Designing an antibody against a Bacillus lipoprotein

The antibody Fv studied here covers a surface of the Bacillus small peptidoglycan-associated lipoprotein made up of a largely hydrophobic strand, neighboring loops with acidic residues, and part of a helix.

Target sequence: MKPYLILVLVLFLLSSCSSEEKPMIQTDGVNLIFFTDDAHFEKEISYYDAILELRKTYPTLVNKMKVITPNDLDRLEEQLHVDEFPALLITNGNTIIFSVEGAAPKEEIINPVVQLLSSN

Starting antibody: VH: QVQLQQPGAELVKPGASVKLSCKASGYTFTFHKMHWVKQRPGRGLEWIGRIKPFDGDTKYNEKFKSKATLTVDKPSSTAYMQLSSLTSEDSAVYYCARYAGYYAISFDYWGQGTTVTVSS VL: QAVVTQESALTTSPGETVTLTCRSSTGAITISNYVNWVQEKPDHLFTGLIGGTSLRIPGVPARFSGSLIGNKAALTITGAQTEDEAIYFCALRIKGVWVFGGGTKLTVL

In silico complex, binder last:
Amino acid sequence: MKPYLILVLVLFLLSSCSSEEKPMIQTDGVNLIFFTDDAHFEKEISYYDAILELRKTYPTLVNKMKVITPNDLDRLEEQLHVDEFPALLITNGNTIIFSVEGAAPKEEIINPVVQLLSSN
Amino acid sequence: QVQLQQPGAELVKPGASVKLSCKASGYTFTFHKMHWVKQRPGRGLEWIGRIKPFDGDTKYNEKFKSKATLTVDKPSSTAYMQLSSLTSEDSAVYYCARYAGYYAISFDYWGQGTTVTVSS
Amino acid sequence: QAVVTQESALTTSPGETVTLTCRSSTGAITISNYVNWVQEKPDHLFTGLIGGTSLRIPGVPARFSGSLIGNKAALTITGAQTEDEAIYFCALRIKGVWVFGGGTKLTVL
């Protein structure tokens, strides 16, 4: 069974923020981008848990998080893509400053992100 | 301090196999991908593949899929590359390089390389 | 197979600004290629300089900067020093495969 509750919550938050724009890198600050796909939910559990924990400390960043599916990647014009799902990226303007792809422990996701965001 | 320690040299016979080691220290081994790179004089650098120590997941350059096998030993924080069916074309320097998905999203630390000599 | 092309050699002088370029046969280089710049000094001493197109690896001198210019990636050394004489490689991730350029020999006279 898929954890639809977490995915639906994340999609709901993003649909209110970016209804007609391509999932593109923003020039005006830090953005969180989650690449998700239905194929391997066990790989995504760590990402869901990490995102929920990050929301406690960085609610603005998480509330405007972009969610990219494999179907969305087919429409991208070489601006942003990943080689594995799931993935979590952070951009700052036209720069990717964090990237994790594929199965990872929750701590590999949370710890670098907290260090990155708190050091700036 | 991050270090990747490789043996300096390996002398092997044609048709044999060799298992090259890369012992990591100074960081959490399972939090970073390990990459392998071949260097021959006049041929520049060739990417062989990478392994994720967390789950053992591998990706290979198609050229090396039948030549190289990447493994890790988590307890010893050691990455391995086995080269099979050795020929003179396999005589080269082989490096391990750590990949970081944060700060610089880069091959940030390199081993000093193992010189493999295949003598007929 | 993707081919990544660099100048074979460049010459500069101490204090000058020099730019090395990196081009892909597959098209324009983007931030999704995670451009890396790596320095090779004698005795196979490899040191990472830049990753993620423009991000300086901690400890790398500020005179090194990375960028995208047109369809190419660029490494700029602002105020070159004699110790910058080395071979510089770019690397790109293209559809899950890393491809290295042929390397640029930088001479600092």

Numbering is sequential along each chain. All structures and binding effects are computed estimates that experiments would have to confirm. Each design modifies the best design so far, initially the starting antibody, and is compared with it. Mutations carry forward only where stated.

1. Problem: Light-chain Y34 lies against target I96 and S99 and hydrogen-bonds to S99. Is Y34L a stronger binder, a weaker binder, or no change? Solution: No change is predicted. Leucine only grazes target I96 and loses the hydrogen bond, which suggests that this bond is dispensable.

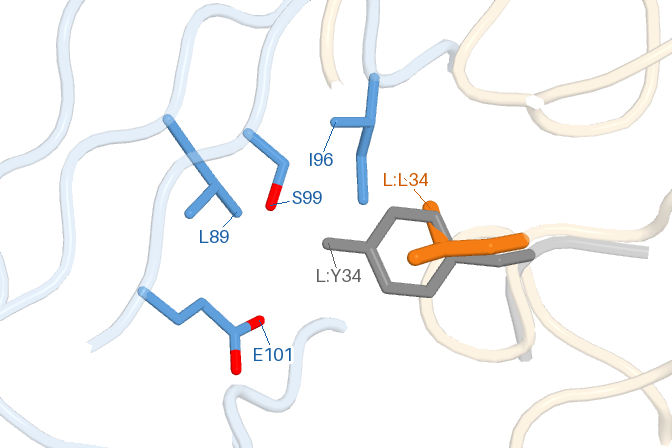
Light-chain Y34L near target I96 and S99, with the old side chain gray, the new one orange and target residues blue. Dashes in these pictures mark polar contacts in a single prediction; the text follows the consensus of the predictions, so the two can differ.

2. Problem: Heavy-chain K52 hydrogen-bonds to the backbone of target E101 and A103. Could K52Y tighten the hold? Solution: No, the predicted hold stays similar. Tyrosine meets target P105, while heavy-chain K33 takes over the E101 bond, perhaps compensating.

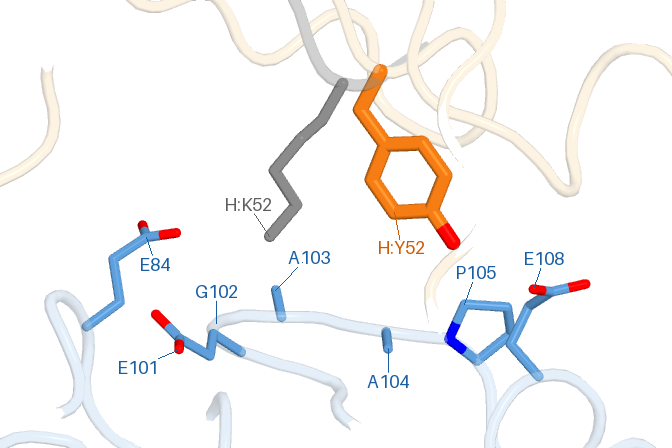
Heavy-chain K52Y near target E101, A103 and P105.

3. Problem: Light-chain L55 rests on target T95 and I97. Does L55F strengthen, weaken or preserve binding? Solution: It weakens binding, by this estimate. Phenylalanine retains only I97, although light-chain S54 gains a hydrogen bond to target T95. The ring may fit this end of the strand poorly.

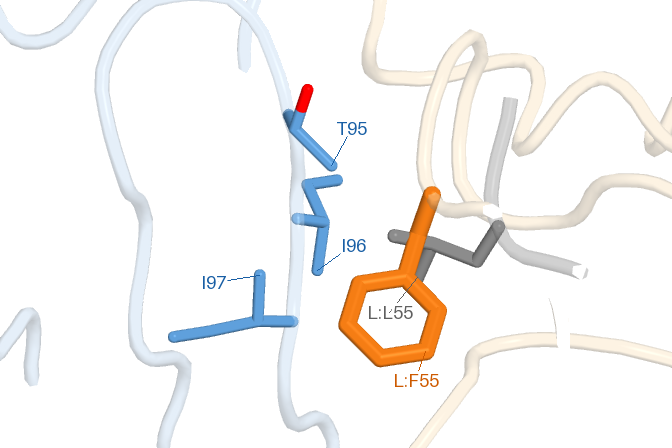
Light-chain L55F near target T95, I96 and I97.

4. Problem: Light-chain Y34D replaces the ring touching target I96 and S99 with an acid. Would you agree that it binds better? Solution: Disagree; it is predicted to bind worse. Aspartate hardly reaches target I96. Since leucine loses the same contacts harmlessly, the likely cost is a negative charge beside the hydrophobic strand and target E101.

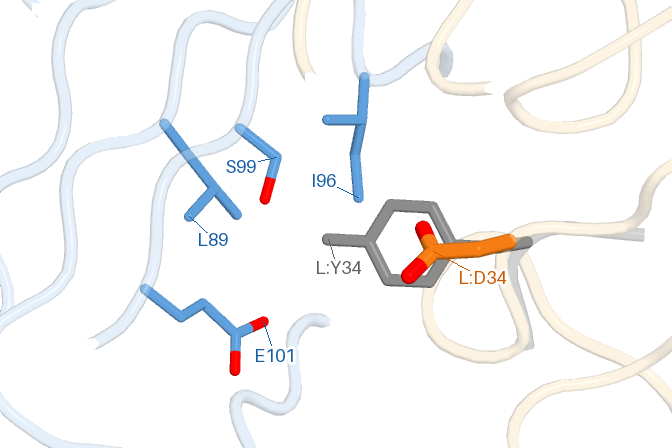
Light-chain Y34D near target I96, S99 and E101.

5. Problem: Heavy-chain F54 covers target A103, A104 and P105, while light-chain T30 brushes target E78. How would F54I plus T30L change engagement? Solution: Modelled engagement weakens. Isoleucine keeps only target P105, and leucine meets target Q79. Reduced loop coverage may be responsible, but the two effects are not separated.

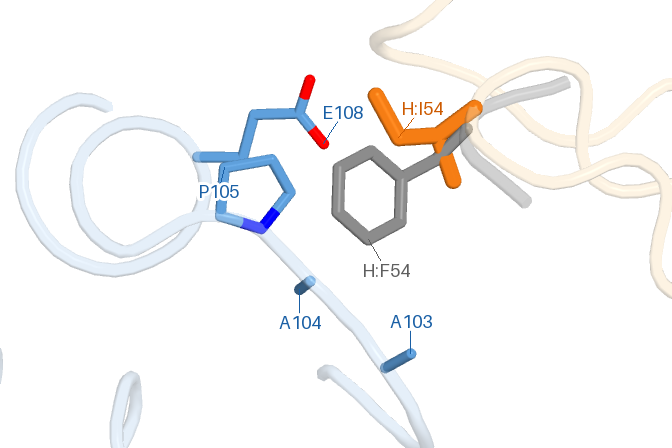
Heavy-chain F54I near target A103, A104 and P105.

6. Problem: Heavy-chain G101 forms a backbone-to-backbone hydrogen bond with target S99. Should G101I be avoided? Solution: Yes, predicted binding drops. The bond survives, but heavy-chain Y102 loses contact with target F98. A side chain that branches next to the backbone may distort this antibody loop.

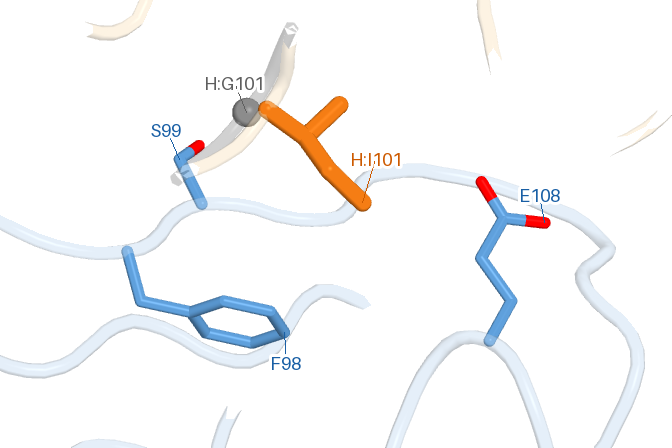
Heavy-chain G101I near target F98, S99 and E108.

7. Problem: Heavy-chain F54L, made alone, replaces the ring spanning target A103, A104 and P105. Which bin fits: stronger, weaker or unchanged? Solution: Weaker, the prediction says. Like isoleucine, leucine reaches only target P105. Hydrophobicity alone seems insufficient, and a broad, flat ring probably covers this loop better.

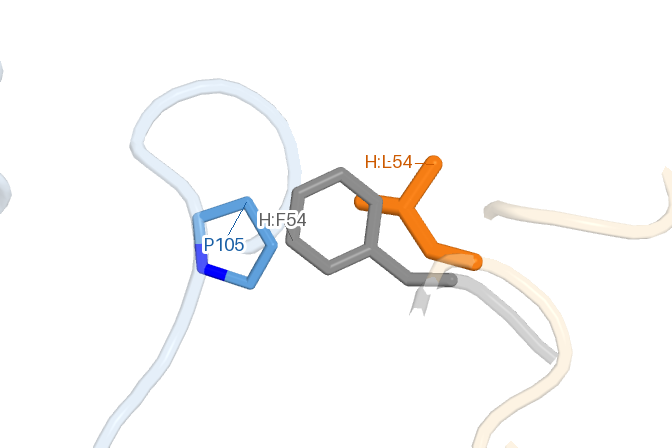
Heavy-chain F54L near target P105, with the old binder overlaid on the new pose.

8. Problem: Heavy-chain Y102 touches target F98 and P112, while light-chain R93 lies against target D83 and forms salt bridges with D83 and E101. Could Y102S plus R93K give a tighter hold? Solution: No, a looser hold is expected. Serine just skims target P112. Lysine keeps the salt bridges without the packing, and light-chain Y34 loses its hydrogen bond. Lost packing at either mutated position could explain the drop.

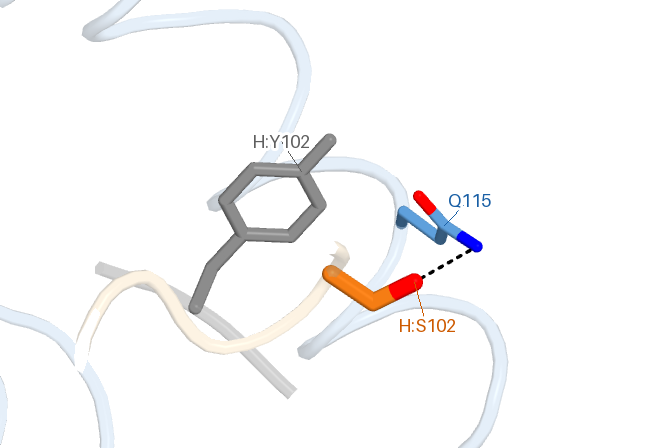
Heavy-chain Y102S near target Q115, with the old binder overlaid on the new pose.

9. Problem: Heavy-chain F54 covers target A103 through P105, while light-chain S32 touches target H81 and hydrogen-bonds to the Q79 and H81 backbone. What is your estimate for F54H plus S32V: strengthened, weakened or preserved binding? Solution: Weakened, by this estimate. Histidine touches target P105 and bonds to the A103 backbone but leaves A104. Valine contacts target L80 and H81, without a hydroxyl for serine's hydrogen bonds. Either loss may matter.

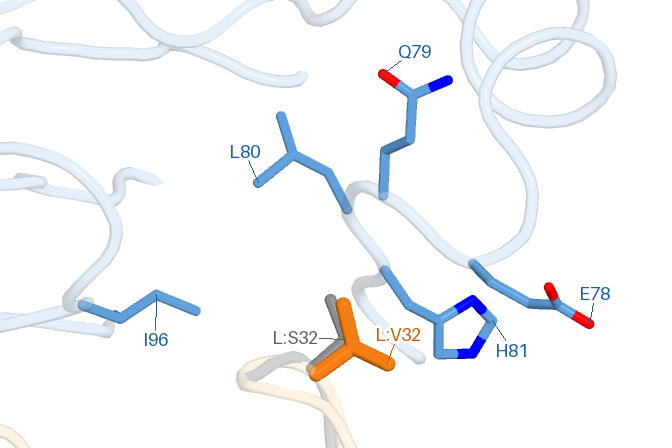
Light-chain S32V near target Q79, L80 and H81.

10. Problem: Heavy-chain Y102A removes the ring resting on target F98 and P112. The claim is that it binds better: agree or disagree? Solution: Disagree; it is predicted to be about equal. Alanine still contacts target F98, which may suffice. Design 8 therefore probably suffers from serine in particular or from light-chain R93K, rather than simply from losing the ring.

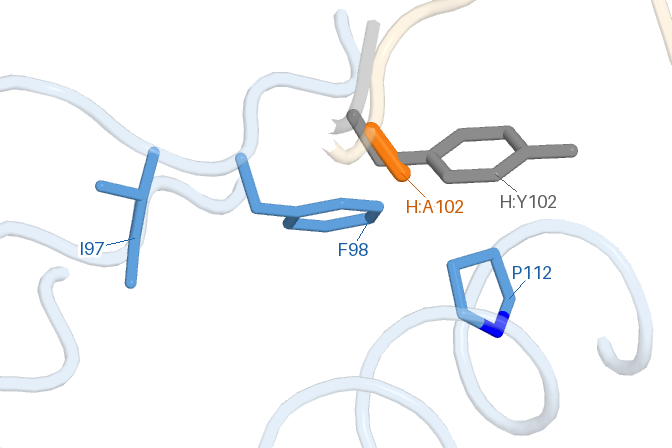
Heavy-chain Y102A near target I97, F98 and P112.

11. Problem: Heavy-chain F54 sits over target A103 through P105, and heavy-chain G101 bonds to the target S99 backbone. How would F54Y plus G101H change engagement? Solution: Computed engagement strengthens, and both mutations carry forward. Tyrosine retains target A104 and P105. Histidine keeps the S99 bond, nestles against target F98 and E108, and hydrogen-bonds to the E108 backbone. Nearby, heavy-chain Y102 gains target Q115 and L116, and heavy-chain Y103 forms a backbone bond with target I97. Filling the space between strand and helix plausibly helps, though this pair cannot assign the credit.

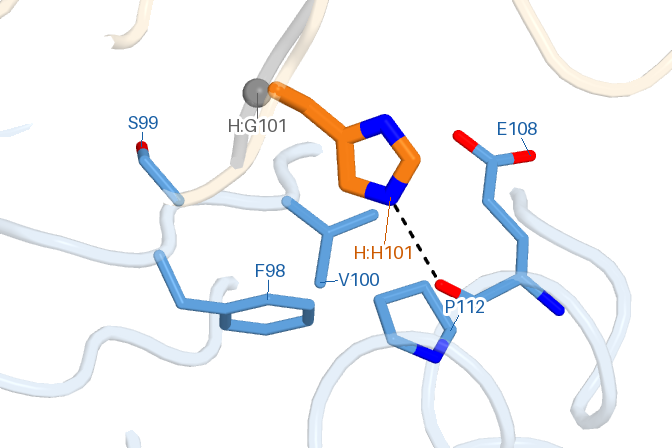
Heavy-chain G101H near target F98, S99 and E108.

12. Problem: Light-chain V35 makes no lasting contact with the target. Should V35P be avoided? Solution: Not necessarily; it is predicted to be neutral. Proline also stays clear of the target, and its backbone restriction is apparently tolerated.

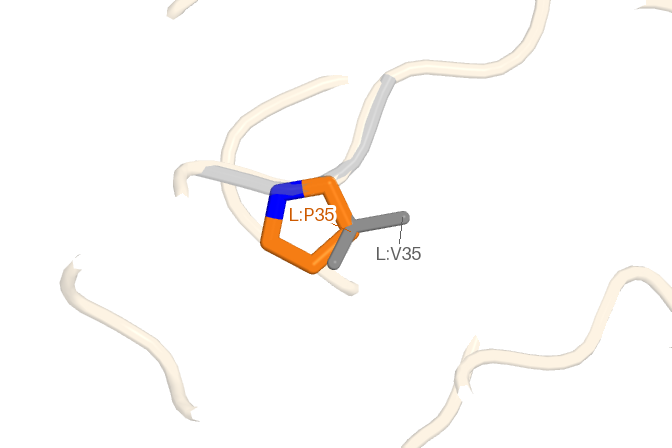
Light-chain V35P, with no target residue close enough to draw.

13. Problem: Light-chain S32 now touches target L80 and H81 and bonds to the H81 backbone, while light-chain Y34 contacts target I96 and S99. Does S32K plus Y34I sort as stronger, weaker or unchanged? Solution: Far weaker, in the prediction. Lysine lies along target E78, L80 and H81 without serine's hydrogen bond, and isoleucine scarcely meets target I96. Heavy-chain Y102 also loses target Q115 and L116. Because Y34L is tolerated, suspicion falls on S32K, but isoleucine's different branching could contribute.

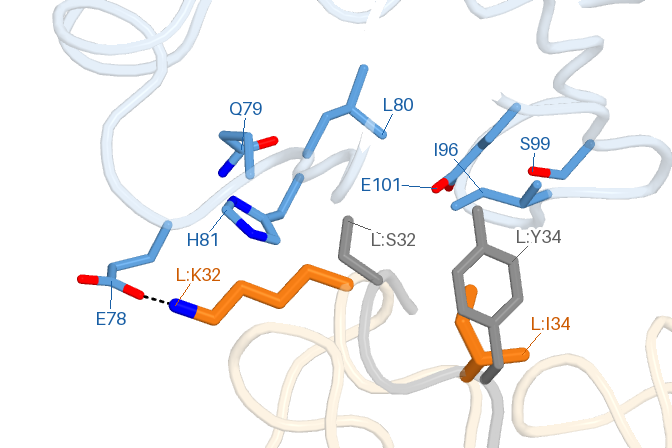
Light-chain S32K and Y34I near target E78, L80, H81, I96 and S99.

14. Problem: Heavy-chain F107 has no persistent target contact. Could F107M tighten the hold? Solution: Yes, the predicted hold is tighter, and the mutation carries forward. Methionine likewise stays off the target, but heavy-chain H101 gains contact with target V100. The antibody loop may settle differently, although the contacts alone do not establish why.

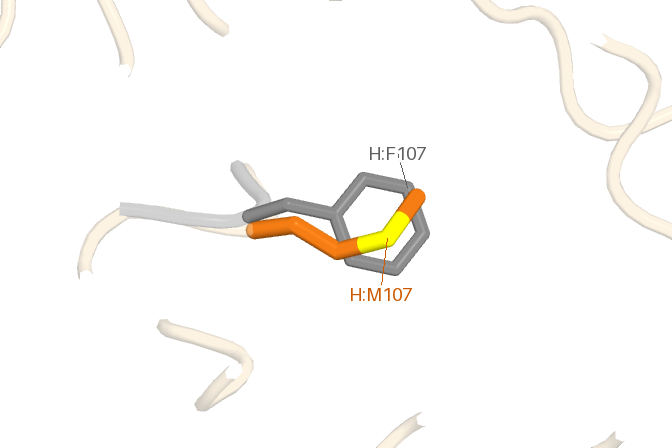
Heavy-chain F107M, with no target residue close enough to draw.

15. Problem: Heavy-chain H101 contacts target F98, V100 and E108 and bonds to the S99 and E108 backbone. Would you estimate that H101T strengthens, weakens or preserves binding? Solution: It weakens binding, by this estimate. Threonine engages only target S99, and heavy-chain Y103 loses its backbone bond to target I97. This single mutation supports a role for histidine. Threonine, like isoleucine, branches near the backbone and may fit poorly.

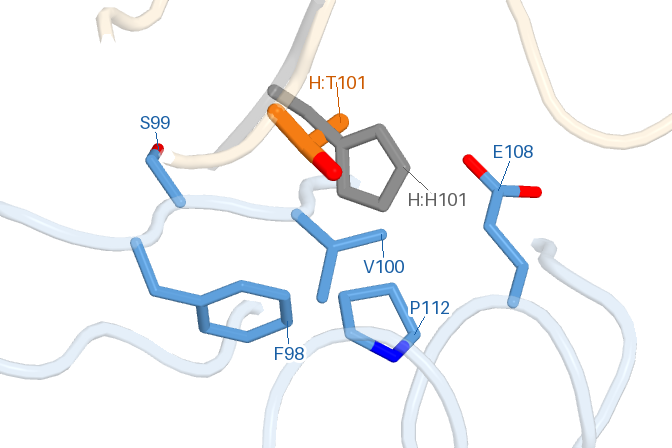
Heavy-chain H101T near target F98, S99, V100 and E108.

16. Problem: Heavy-chain I105 presses against target I96, I97 and F98. Would you agree that I105T beats the best design so far? Solution: Disagree; its computed binding is worse. Threonine only brushes the strand, and heavy-chain H101 loses target V100. A smaller, polar side chain probably covers this hydrophobic patch poorly.

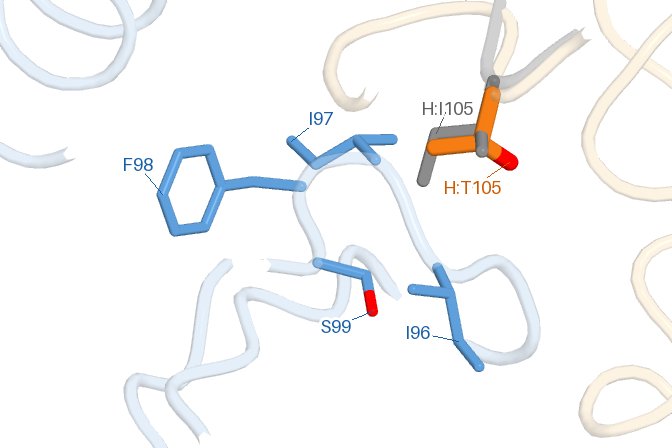
Heavy-chain I105T near target I96, I97, F98 and S99.

The best overall is design 14, carrying heavy-chain F54Y, G101H and F107M. It is predicted to bind far better than the starting antibody, and its interface is modelled with confidence.

Final sequence: VH: QVQLQQPGAELVKPGASVKLSCKASGYTFTFHKMHWVKQRPGRGLEWIGRIKPYDGDTKYNEKFKSKATLTVDKPSSTAYMQLSSLTSEDSAVYYCARYAHYYAISMDYWGQGTTVTVSS VL: QAVVTQESALTTSPGETVTLTCRSSTGAITISNYVNWVQEKPDHLFTGLIGGTSLRIPGVPARFSGSLIGNKAALTITGAQTEDEAIYFCALRIKGVWVFGGGTKLTVL

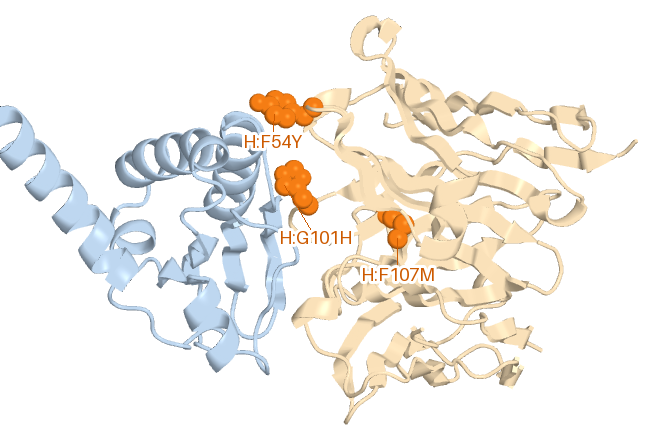
The final complex, with the target pale blue, the binder pale orange and side chains that differ from the start as orange spheres.

The predictions favor a binder that follows the target strand from I96 to V100 with backbone hydrogen bonds and hydrophobic packing. Heavy-chain 105 suits a nonpolar side chain such as isoleucine, and heavy-chain 101 suits histidine, which reaches from the strand to target E108. Heavy-chain 54 does best with phenylalanine or tyrosine over target A104 and P105. Methionine at heavy-chain 107 appears to help indirectly.

At the target's H81 and D83 loop, the predictions favor keeping the small hydrogen-bonding light-chain S32 and the salt-bridging light-chain R93, although both are changed only in pairs. Heavy-chain 52 tolerates tyrosine, heavy-chain 102 alanine, and light-chain 34 leucine, so a visible contact is not always a needed one.

The predictions disfavor aliphatic replacements at heavy-chain 54, isoleucine or threonine at heavy-chain 101, threonine at heavy-chain 105, aspartate at light-chain 34 and phenylalanine at light-chain 55. The combination most clearly to avoid is light-chain S32K with Y34I.